Q: What is the target, what does the starting binder look like, and how does it sit?
The target is a four helix bundle protein from an unclassified Gemmatimonadota, possibly one domain of it: MAVVRQLASLEAWKCANALARSAYRLTLRKPLSGHFGLSDQIRRAAVSVPANMVEGYALGTTLQFIRCLRVAFGSAAELHCQLEIARDLDLLGDGGGEAELKLAERVIRLLVGLLRKLGARTPHTPFPFPHSPFPIRRRSQESPS
The binder is an 87-residue minibinder, and its starting sequence is: SARRTVRALAEAIALITGGDDDDEDERDDNLMFKALILIERLKQLRRRGRVDDDESQDYIDEIESLADSIKNPEARDVVESLLERIR

This is the structural model for those sequences.
Amino acid sequence: MAVVRQLASLEAWKCANALARSAYRLTLRKPLSGHFGLSDQIRRAAVSVPANMVEGYALGTTLQFIRCLRVAFGSAAELHCQLEIARDLDLLGDGGGEAELKLAERVIRLLVGLLRKLGARTPHTPFPFPHSPFPIRRRSQESPS
Amino acid sequence: SARRTVRALAEAIALITGGDDDDEDERDDNLMFKALILIERLKQLRRRGRVDDDESQDYIDEIESLADSIKNPEARDVVESLLERIR
């Protein structure tokens, strides 16, 4: 249990940390830097991923780690959505955001894998998993409301 | 008590992030990001009503200490600009 948590957390932590730094730096560049609302949301979600992982790691129980990992997952999914919005609005510059979107997907996969290894029920991802039982033609499960 | 909690969180972040302290750019980037995590945590606690003025000041003091240690002025300005909005 502890060995699995440490190993998976190290890789998931490294990716979450890299994602948070890279996504945060995107918000400092024009034109996104001038869009206060979206920039603030991206900054908040980006930092919340590693912040919740650190908190969960420090609290020392598996149940609290699972709780914090779920919050980190929610933040990573939110960040992924917000980066897609920023890209679709052409706010990230030429070629901007592709690395961050791929890294966000990887962080989400690592968090799902870690939650699964800890015996927690895994949440739905905002994108197709490579081994997903759902058809590839499925798009986001976003509700119309 | 809050001062000890903030420093314990900062130390946990530093331990997990690691990095090469001999690389000035990497050191400053790590200090900046530690400060950003603390800023976001303070904002979160305030949103939930889970921090009083004395505890807020302990966070601000630690963030200011981190900013003072950043040698790169661009990185320090990022932290100081965000800190000014939460004072």
């Amino acid at each position: 249990m502890a060995v699995v948590r440490q190993l998976a957390s190290l890789e998931a932590w490294k990716c979450a940390n890299a994602l948070a730094r890279s996504a945060y730096r995107l918000t400092l560049r024009k034109p996104l830097s001038g869009h206060f609302g979206l920039s603030d949301q991206i900054r908040r979600a980006a930092v919340s991923v590693p912040a919740n992982m650190v908190e969960g790691y420090a609290l020392g129980t598996t149940l609290q780690f699972i709780r914090c990992l779920r919050v980190a997952f929610g933040s990573a999914a939110e960040l992924h959505c917000q980066l897609e919005i920023a890209r679709d609005l052409d706010l990230l510059g030429d070629g901007g955001g592709e690395a961050e979107l791929k890294l966000a997907e990887r962080v989400i996969r690592l968090l799902v894998g870690l939650l699964r290894k800890l015996g927690a029920r895994t949440p739905h991802t905002p994108f197709p998993f490579p081994h997903s039982p759902f058809p590839i033609r499925r798009r986001s499960q976003e509700s119309p409301s | 008590s809050a001062r000890r909690t903030v420093r314990a969180l900062a130390e946990a972040i530093a331990l997990i992030t690691g990095g090469d302290d001999d690389d000035e750019d990497e050191r400053d980037d790590n200090l900046m990001f530690k400060a950003l995590i603390l800023i976001e945590r303070l904002k979160q606690l305030r949103r939930r009503g889970r921090v009083d003025d004395d505890e807020s000041q302990d966070y601000i003091d630690e963030i200011e200490s981190l900013a003072d240690s950043i040698k790169n002025p661009e990185a320090r300005d990022v932290v100081e600009s965000l800190l000014e909005r939460i004072r």

A: Nothing here has been measured; the structures and the rankings alike are computed. In the model, two binder helices do most of the work. On helix 1, L9 and I13 rest against the target's V54, while I16 and T17 sit against its W13. Helix 2 carries more. D29 forms salt bridges with the target's R21 and R25, N30 hydrogen-bonds to R21, and F33 covers A20, R21 and P50. Further along, L36 meets the target's Y24, I37 meets V47 and A51, and E40 lies along R44 and V47. R41 pairs with the target's E55 and K43 with its D40. One contact looks awkward: the binder's R47 is near the target's R44, two positive charges close together.

Q: Take T17M on helix 1 together with F33M on helix 2. How does that mutant do?

A: It is a poorer predicted binder than the starting design, which remains the best design so far. Before the swaps, T17 touches the target's W13 and F33 lies over A20, R21 and P50. Afterwards the model no longer settles on a trustworthy placement, so there are no new contacts to compare. Methionine lacks phenylalanine's flat aromatic ring, which may matter at 33, but the two swaps came together and neither can be blamed alone.

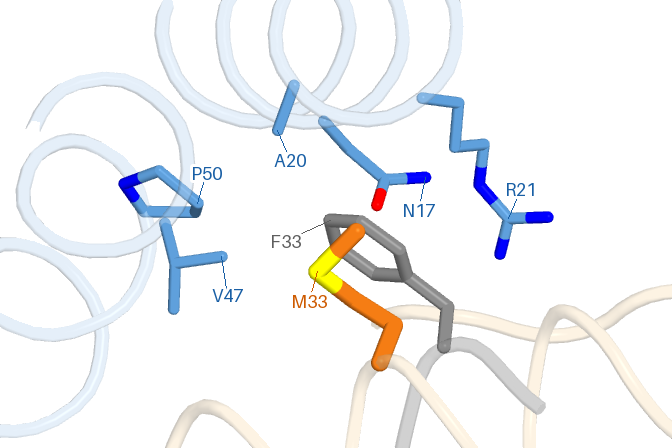
Close-up of F33M, with the old side chain in gray, the new one in orange and the target's N17, A20, R21, V47 and P50 in blue. These views use one predicted model apiece and draw its polar contacts as dashes; a bond that most other predictions lack is treated as absent in the text.

Q: Now I16F on helix 1 with V78Q on helix 4?

A: This mutant ranks better in the predictions and becomes the best design so far, so both swaps are carried forward. I16 touches only the target's W13; F16 reaches W13, L10 and Y57. V78 has little more than a graze against L28, whereas Q78 hydrogen-bonds to the target's Y24. The unchanged L9 also picks up A58. A larger, aromatic side chain plausibly suits the greasy patch around W13, and a polar one can use Y24's hydroxyl, but the pair doesn't show how much each contributes.

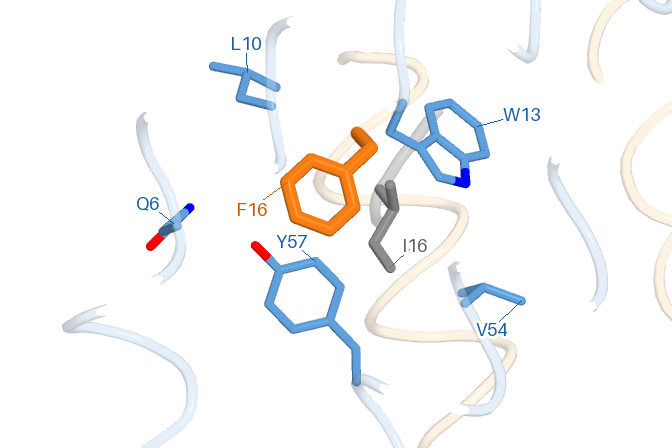
Close-up of I16F, with the target's Q6, L10, W13, V54 and Y57.

Q: What happens with L36I and Q44L, both on helix 2?

A: A large predicted loss, so the best design so far stays put. L36 had been resting on the target's Y24 and V47, and Q44 had only light contact with S48, N52 and E55. With both swaps in place, the model finds no placement it can trust. Isoleucine is as greasy as leucine but branches closer to the backbone, so a difference in shape could matter at 36. That is only a guess, since Q44L changes a polar residue to a greasy one at the same time.

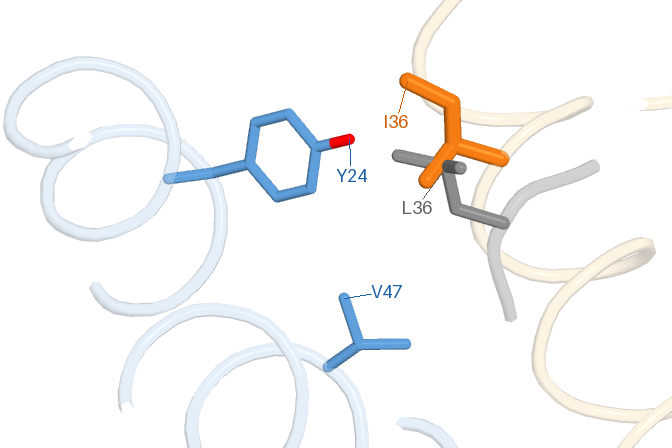
Close-up of L36I, with the target's Y24 and V47.

Q: And F16R on helix 1, again with L36I?

A: The modelled interaction gets far weaker, and the best design so far is unchanged. F16 had been lying against the target's L10, W13 and Y57; R16 keeps no lasting contact with the target. I36 still touches Y24 but loses V47. The whole binder shifts, L9 lets go of A58, and the backbone of A12 gains a hydrogen bond to the target's W13. A charged arginine is probably a poor replacement for an aromatic ring in a greasy pocket, though L36I may share in the loss.

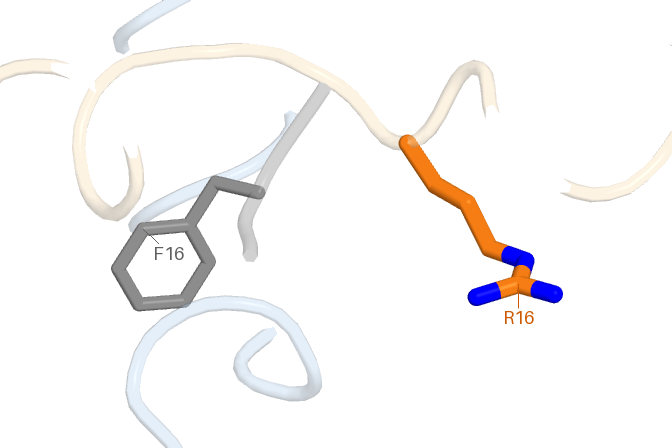
Close-up of F16R, with the old binder laid onto the new pose and no target residue near enough to be drawn.

Q: Try T17Q alone, on helix 1.

A: It is a better predicted binder, and Q17 joins the best design so far. The contacts don't readily account for this. T17 sat against the target's W13, while Q17 only brushes W13 and R21. The one new feature is next door, where the backbone of F16 now hydrogen-bonds to W13. As a single swap, though, the predicted gain does belong to T17Q.

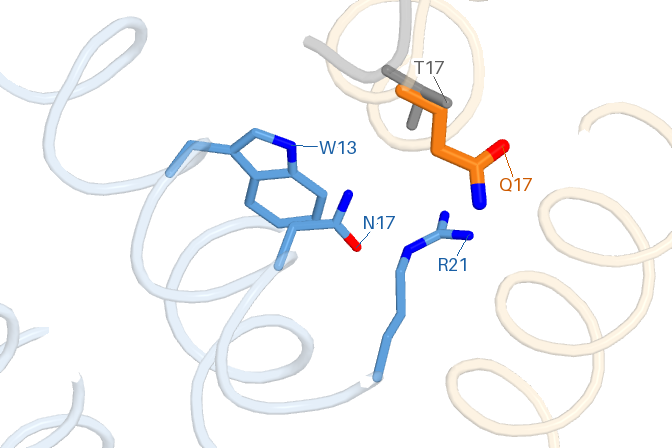
Close-up of T17Q, with the target's W13, N17 and R21.

Q: What does R4I do, in the loop before helix 1?

A: This swap is predicted to boost binding, and it is carried forward. R4 had no lasting contact with the target, but I4 settles against A58 and L59. Q17 now rests more firmly on the target's W13. There are costs: the F16 backbone hydrogen bond to W13 goes, I37 loses P50, and E40 loses a hydrogen bond to S48. The likely reason for the net gain is that a greasy side chain suits the greasy surface at A58 and L59 better than a charged one does.

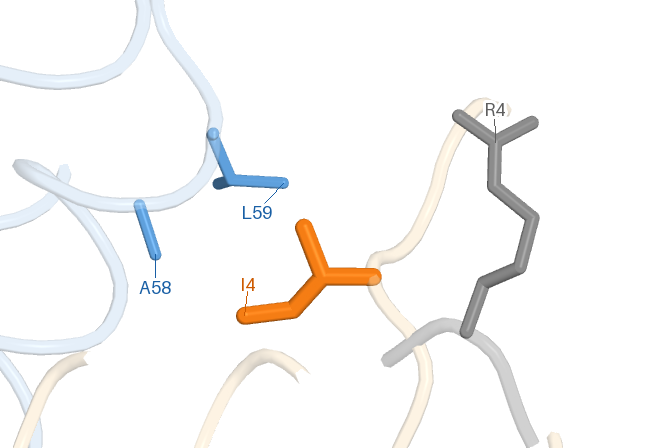
Close-up of R4I, with the old binder laid onto the new pose and the target's A58 and L59.

Q: How about L9F on helix 1 with D25Q on helix 2?

A: Another predicted gain, making this the best design so far with both swaps kept. L9 touched the target's V54; F9 touches V54 and also E55. Position 25 has no lasting target contact before or after. Elsewhere, D29 gives up its salt bridge with R21 while keeping the one with R25. The larger ring at 9 covers more of the target, which may help, but D25Q also removes a negative charge, and the two effects can't be separated here.

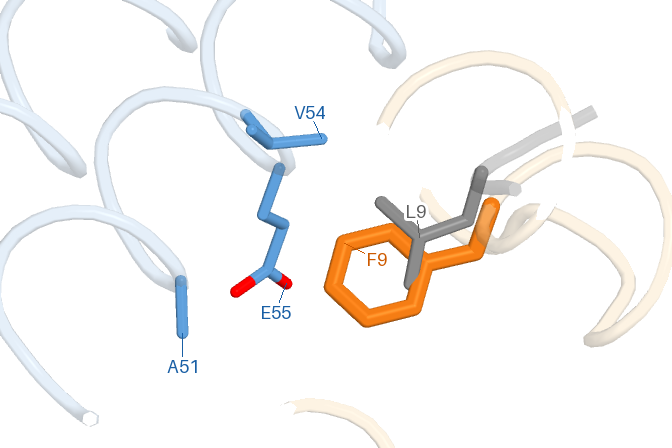
Close-up of L9F, with the target's A51, V54 and E55.

Q: Does I37Q on helix 2 change much?

A: It ranks worse in the predictions, so I37 stays. The isoleucine touches the target's V47 and A51; the glutamine holds V47 only. Far from the swap, Q78 also loses its hydrogen bond to Y24. A polar side chain probably gives up some of the benefit of burying a greasy one against valine and alanine.

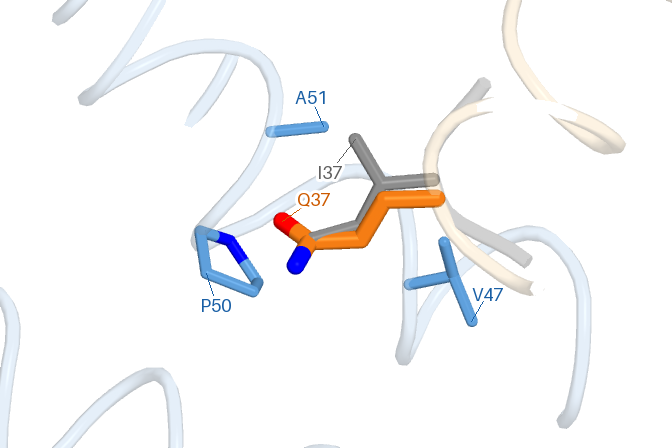
Close-up of I37Q, with the target's V47, P50 and A51.

Q: What about F33V by itself?

A: A large predicted loss, and the best design so far is kept. F33 lies over the target's R21 and Y24, while V33 reaches N17 and R21 and misses Y24. The pose shifts as well. D29 trades its salt bridge with R25 for one with R21, N30 loses its hydrogen bond to R21, and I4 slips off A58. The binder's E40 also ends up near the target's D40, two negative charges together. Valine is smaller and has no ring, so it likely can't fill phenylalanine's place.

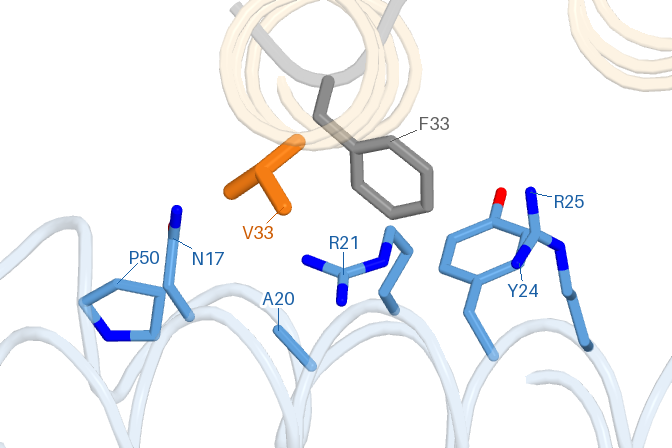
Close-up of F33V, with the target's N17, A20, R21, Y24, R25 and P50.

Q: And F33M combined with I37Q?

A: This mutant is a much poorer predicted binder, and nothing is carried forward. M33 touches the target's A20 and R21 but no longer Y24. Q37 keeps both V47 and A51, and its side chain even hydrogen-bonds to the backbone of A51. Q78 loses its bond to Y24. So a new hydrogen bond at 37 doesn't rescue the pair. I37Q alone cost less, which suggests that F33M adds to the loss, perhaps because the aromatic ring is gone.

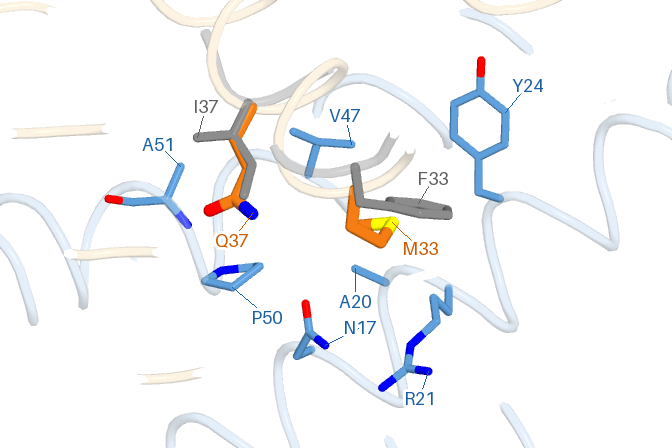
Close-up of I37Q and F33M, with the target's N17, A20, R21, Y24, V47, P50 and A51.

Q: Suppose F33M is paired with L36E instead.

A: The modelled interaction gets far weaker, and the best design so far stands. M33 again covers A20 and R21 without Y24. E36 still lies against Y24, and the binder's K43 gains a salt bridge with the target's D40, but Q78 loses its hydrogen bond to Y24. Putting a negative charge where a greasy leucine met an aromatic ring is a plausible part of the problem, though the two swaps can't be told apart.

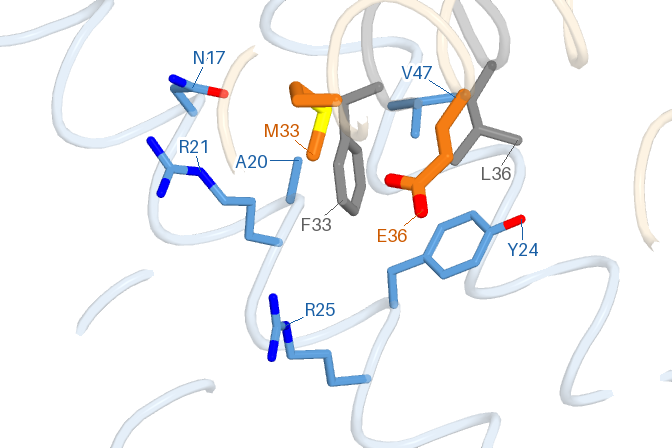
Close-up of F33M and L36E, with the target's N17, A20, R21, Y24, R25 and V47.

Q: N30E puts a negative charge near the target's R21. What comes of it?

A: Binding is predicted to diminish sharply, so N30 is kept. N30 hydrogen-bonds to R21, but E30 makes only faint contact with it. F33 moves off Y24 and onto A20, and Q78 loses Y24 too. Opposite charges might have been expected to help, yet no salt bridge forms in the model. The lost hydrogen bond is the simplest explanation, if perhaps not a complete one.

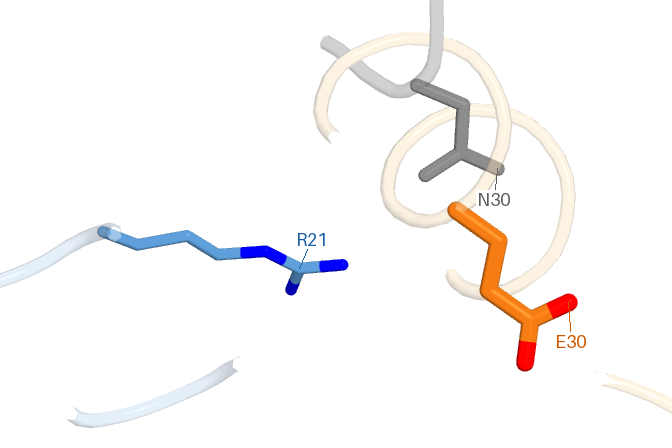
Close-up of N30E, with the target's R21.

Q: What of E40Q with R41F, neighbours on helix 2?

A: This one ranks worse by prediction, and the best design so far doesn't change. Q40 still lies along the target's R44 and V47, and its side chain hydrogen-bonds to the backbone of R44. F41 still touches E55, but the salt bridge that R41 made there is gone. The binder's R47 also moves away from R44, which should ease a clash of charges. Losing an attraction between opposite charges at E55 may outweigh that, though E40Q could contribute as well.

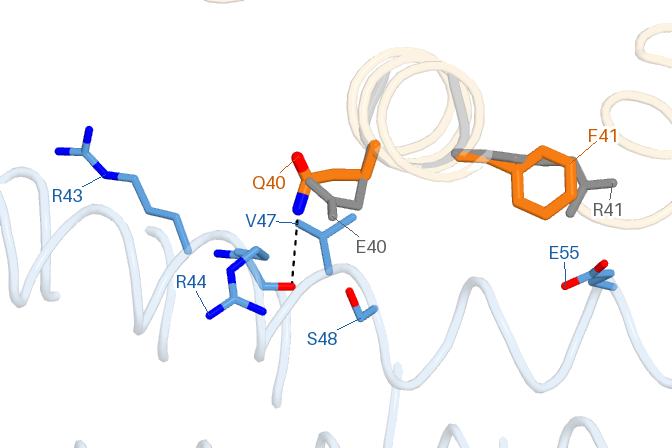
Close-up of E40Q and R41F, with the target's R43, R44, V47, S48 and E55.

Q: Would N30W behave differently from N30E?

A: It too is a far poorer predicted binder, and N30 remains. The tryptophan reaches the target's W13 and N17 but gives up the hydrogen bond to R21. As with glutamate, F33 leaves Y24 for A20 and Q78 loses Y24. The new aromatic contact evidently doesn't make up for this in the model; a side chain this bulky may simply be too large for the spot.

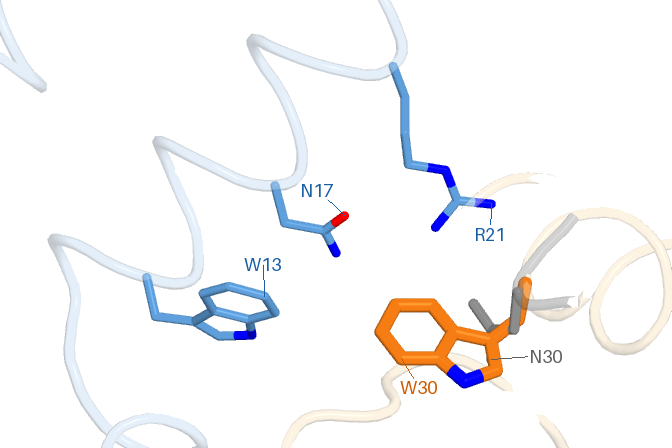
Close-up of N30W, with the target's W13, N17 and R21.

Q: And I37Q together with E40Q?

A: A large predicted loss, leaving the best design so far as it was. The contacts explain little of it: Q37 still touches V47 and A51, and Q40 keeps V47 while losing R44. Replacing glutamate with glutamine removes a negative charge beside a positive arginine, which may hurt. The pair does fare worse than I37Q alone, but E40Q was never tried alone.

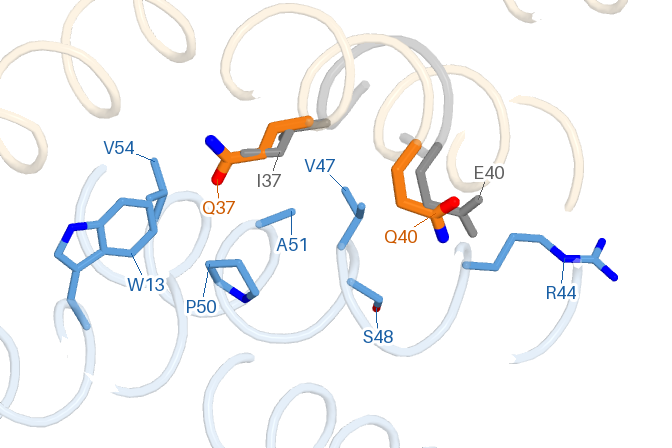
Close-up of I37Q and E40Q, with the target's W13, R44, V47, S48, P50, A51 and V54.

Q: Now Q17V on helix 1 with R41G on helix 2.

A: The mutant ranks far worse in the predictions, and neither swap is kept. V17 grazes W13 and R21 much as Q17 did. G41 loses the contact and salt bridge with the target's E55, leaving a faint touch on A51. Other residues partly compensate: the binder's R48 pairs with E55, I37 reaches P50, E40 reaches S48, and R47 moves away from R44. Glycine has no side chain to offer, so R41G is the likelier culprit, but that isn't isolated.

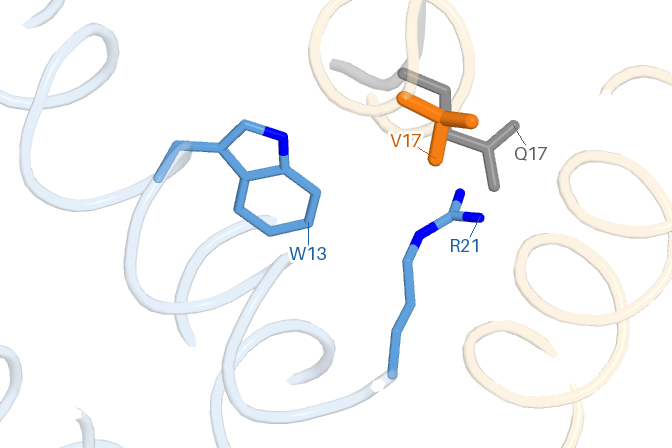
Close-up of Q17V, with the target's W13 and R21.

Q: What does F33R do?

A: It brings a large predicted loss, and F33 stays. The phenylalanine had been covering the target's R21 and Y24; with arginine there, the model gives no placement worth reading contacts from. A positive side chain facing R21, with R25 nearby, would probably be repelled.

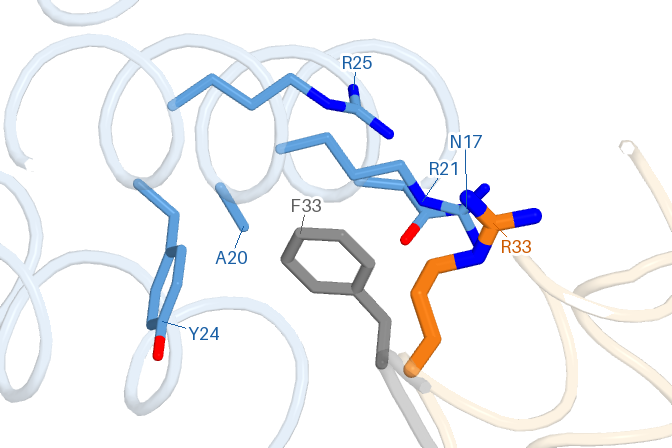
Close-up of F33R, with the variant laid onto the earlier design's pose and the target's N17, A20, R21, Y24 and R25.

Q: So which design comes out on top, and what is its sequence?

A: The best overall is the one carrying R4I, L9F, I16F, T17Q, D25Q and V78Q. It is predicted to bind far better than the starting design, and its modelled interface is a confident one.
Its full sequence is: SARITVRAFAEAIALFQGGDDDDEQERDDNLMFKALILIERLKQLRRRGRVDDDESQDYIDEIESLADSIKNPEARDQVESLLERIR

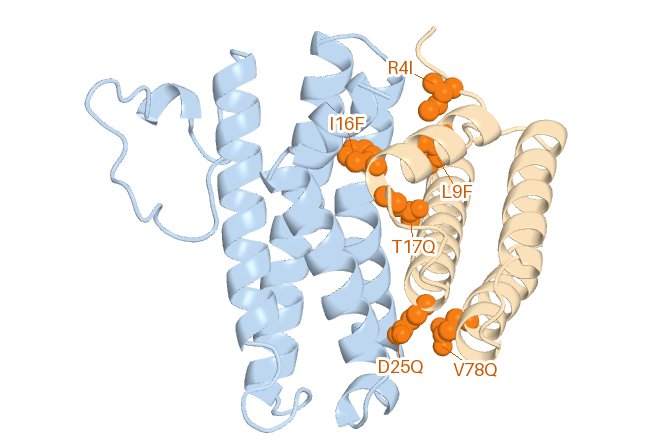
The whole final complex, with the target in pale blue, the binder in pale orange and the side chains that differ from the start as orange spheres.

Q: What does this target want from a binder?

A: The predictions favor an aromatic residue at 33, over the target's R21 and Y24: valine and arginine each lose heavily alone, and methionine loses in every pairing tried. They favor asparagine at 30, bonded to R21, since neither a charged nor a bulky replacement holds up. Position 37 should stay greasy against V47 and A51. Leucine looks best at 36, beside Y24, though its replacements were only tried in pairs.

On helix 1, greasy bulk seems to pay: phenylalanine at 16 by W13 and at 9 by V54, with isoleucine at 4 on A58 and L59. Only the last of these was isolated. Glutamine does well at 17, for reasons the contacts leave unclear, and glutamine at 78 can bond to Y24.

Charge needs matching. R41 opposite the target's E55 and E40 beside its R44 both look worth keeping, though each was changed only in company. D29 pairs with R25 but was never varied, and neither was R47, which still sits near R44. The things to avoid are a positive charge at 33, a polar side chain at 37, and giving up the N30 hydrogen bond for a new contact elsewhere.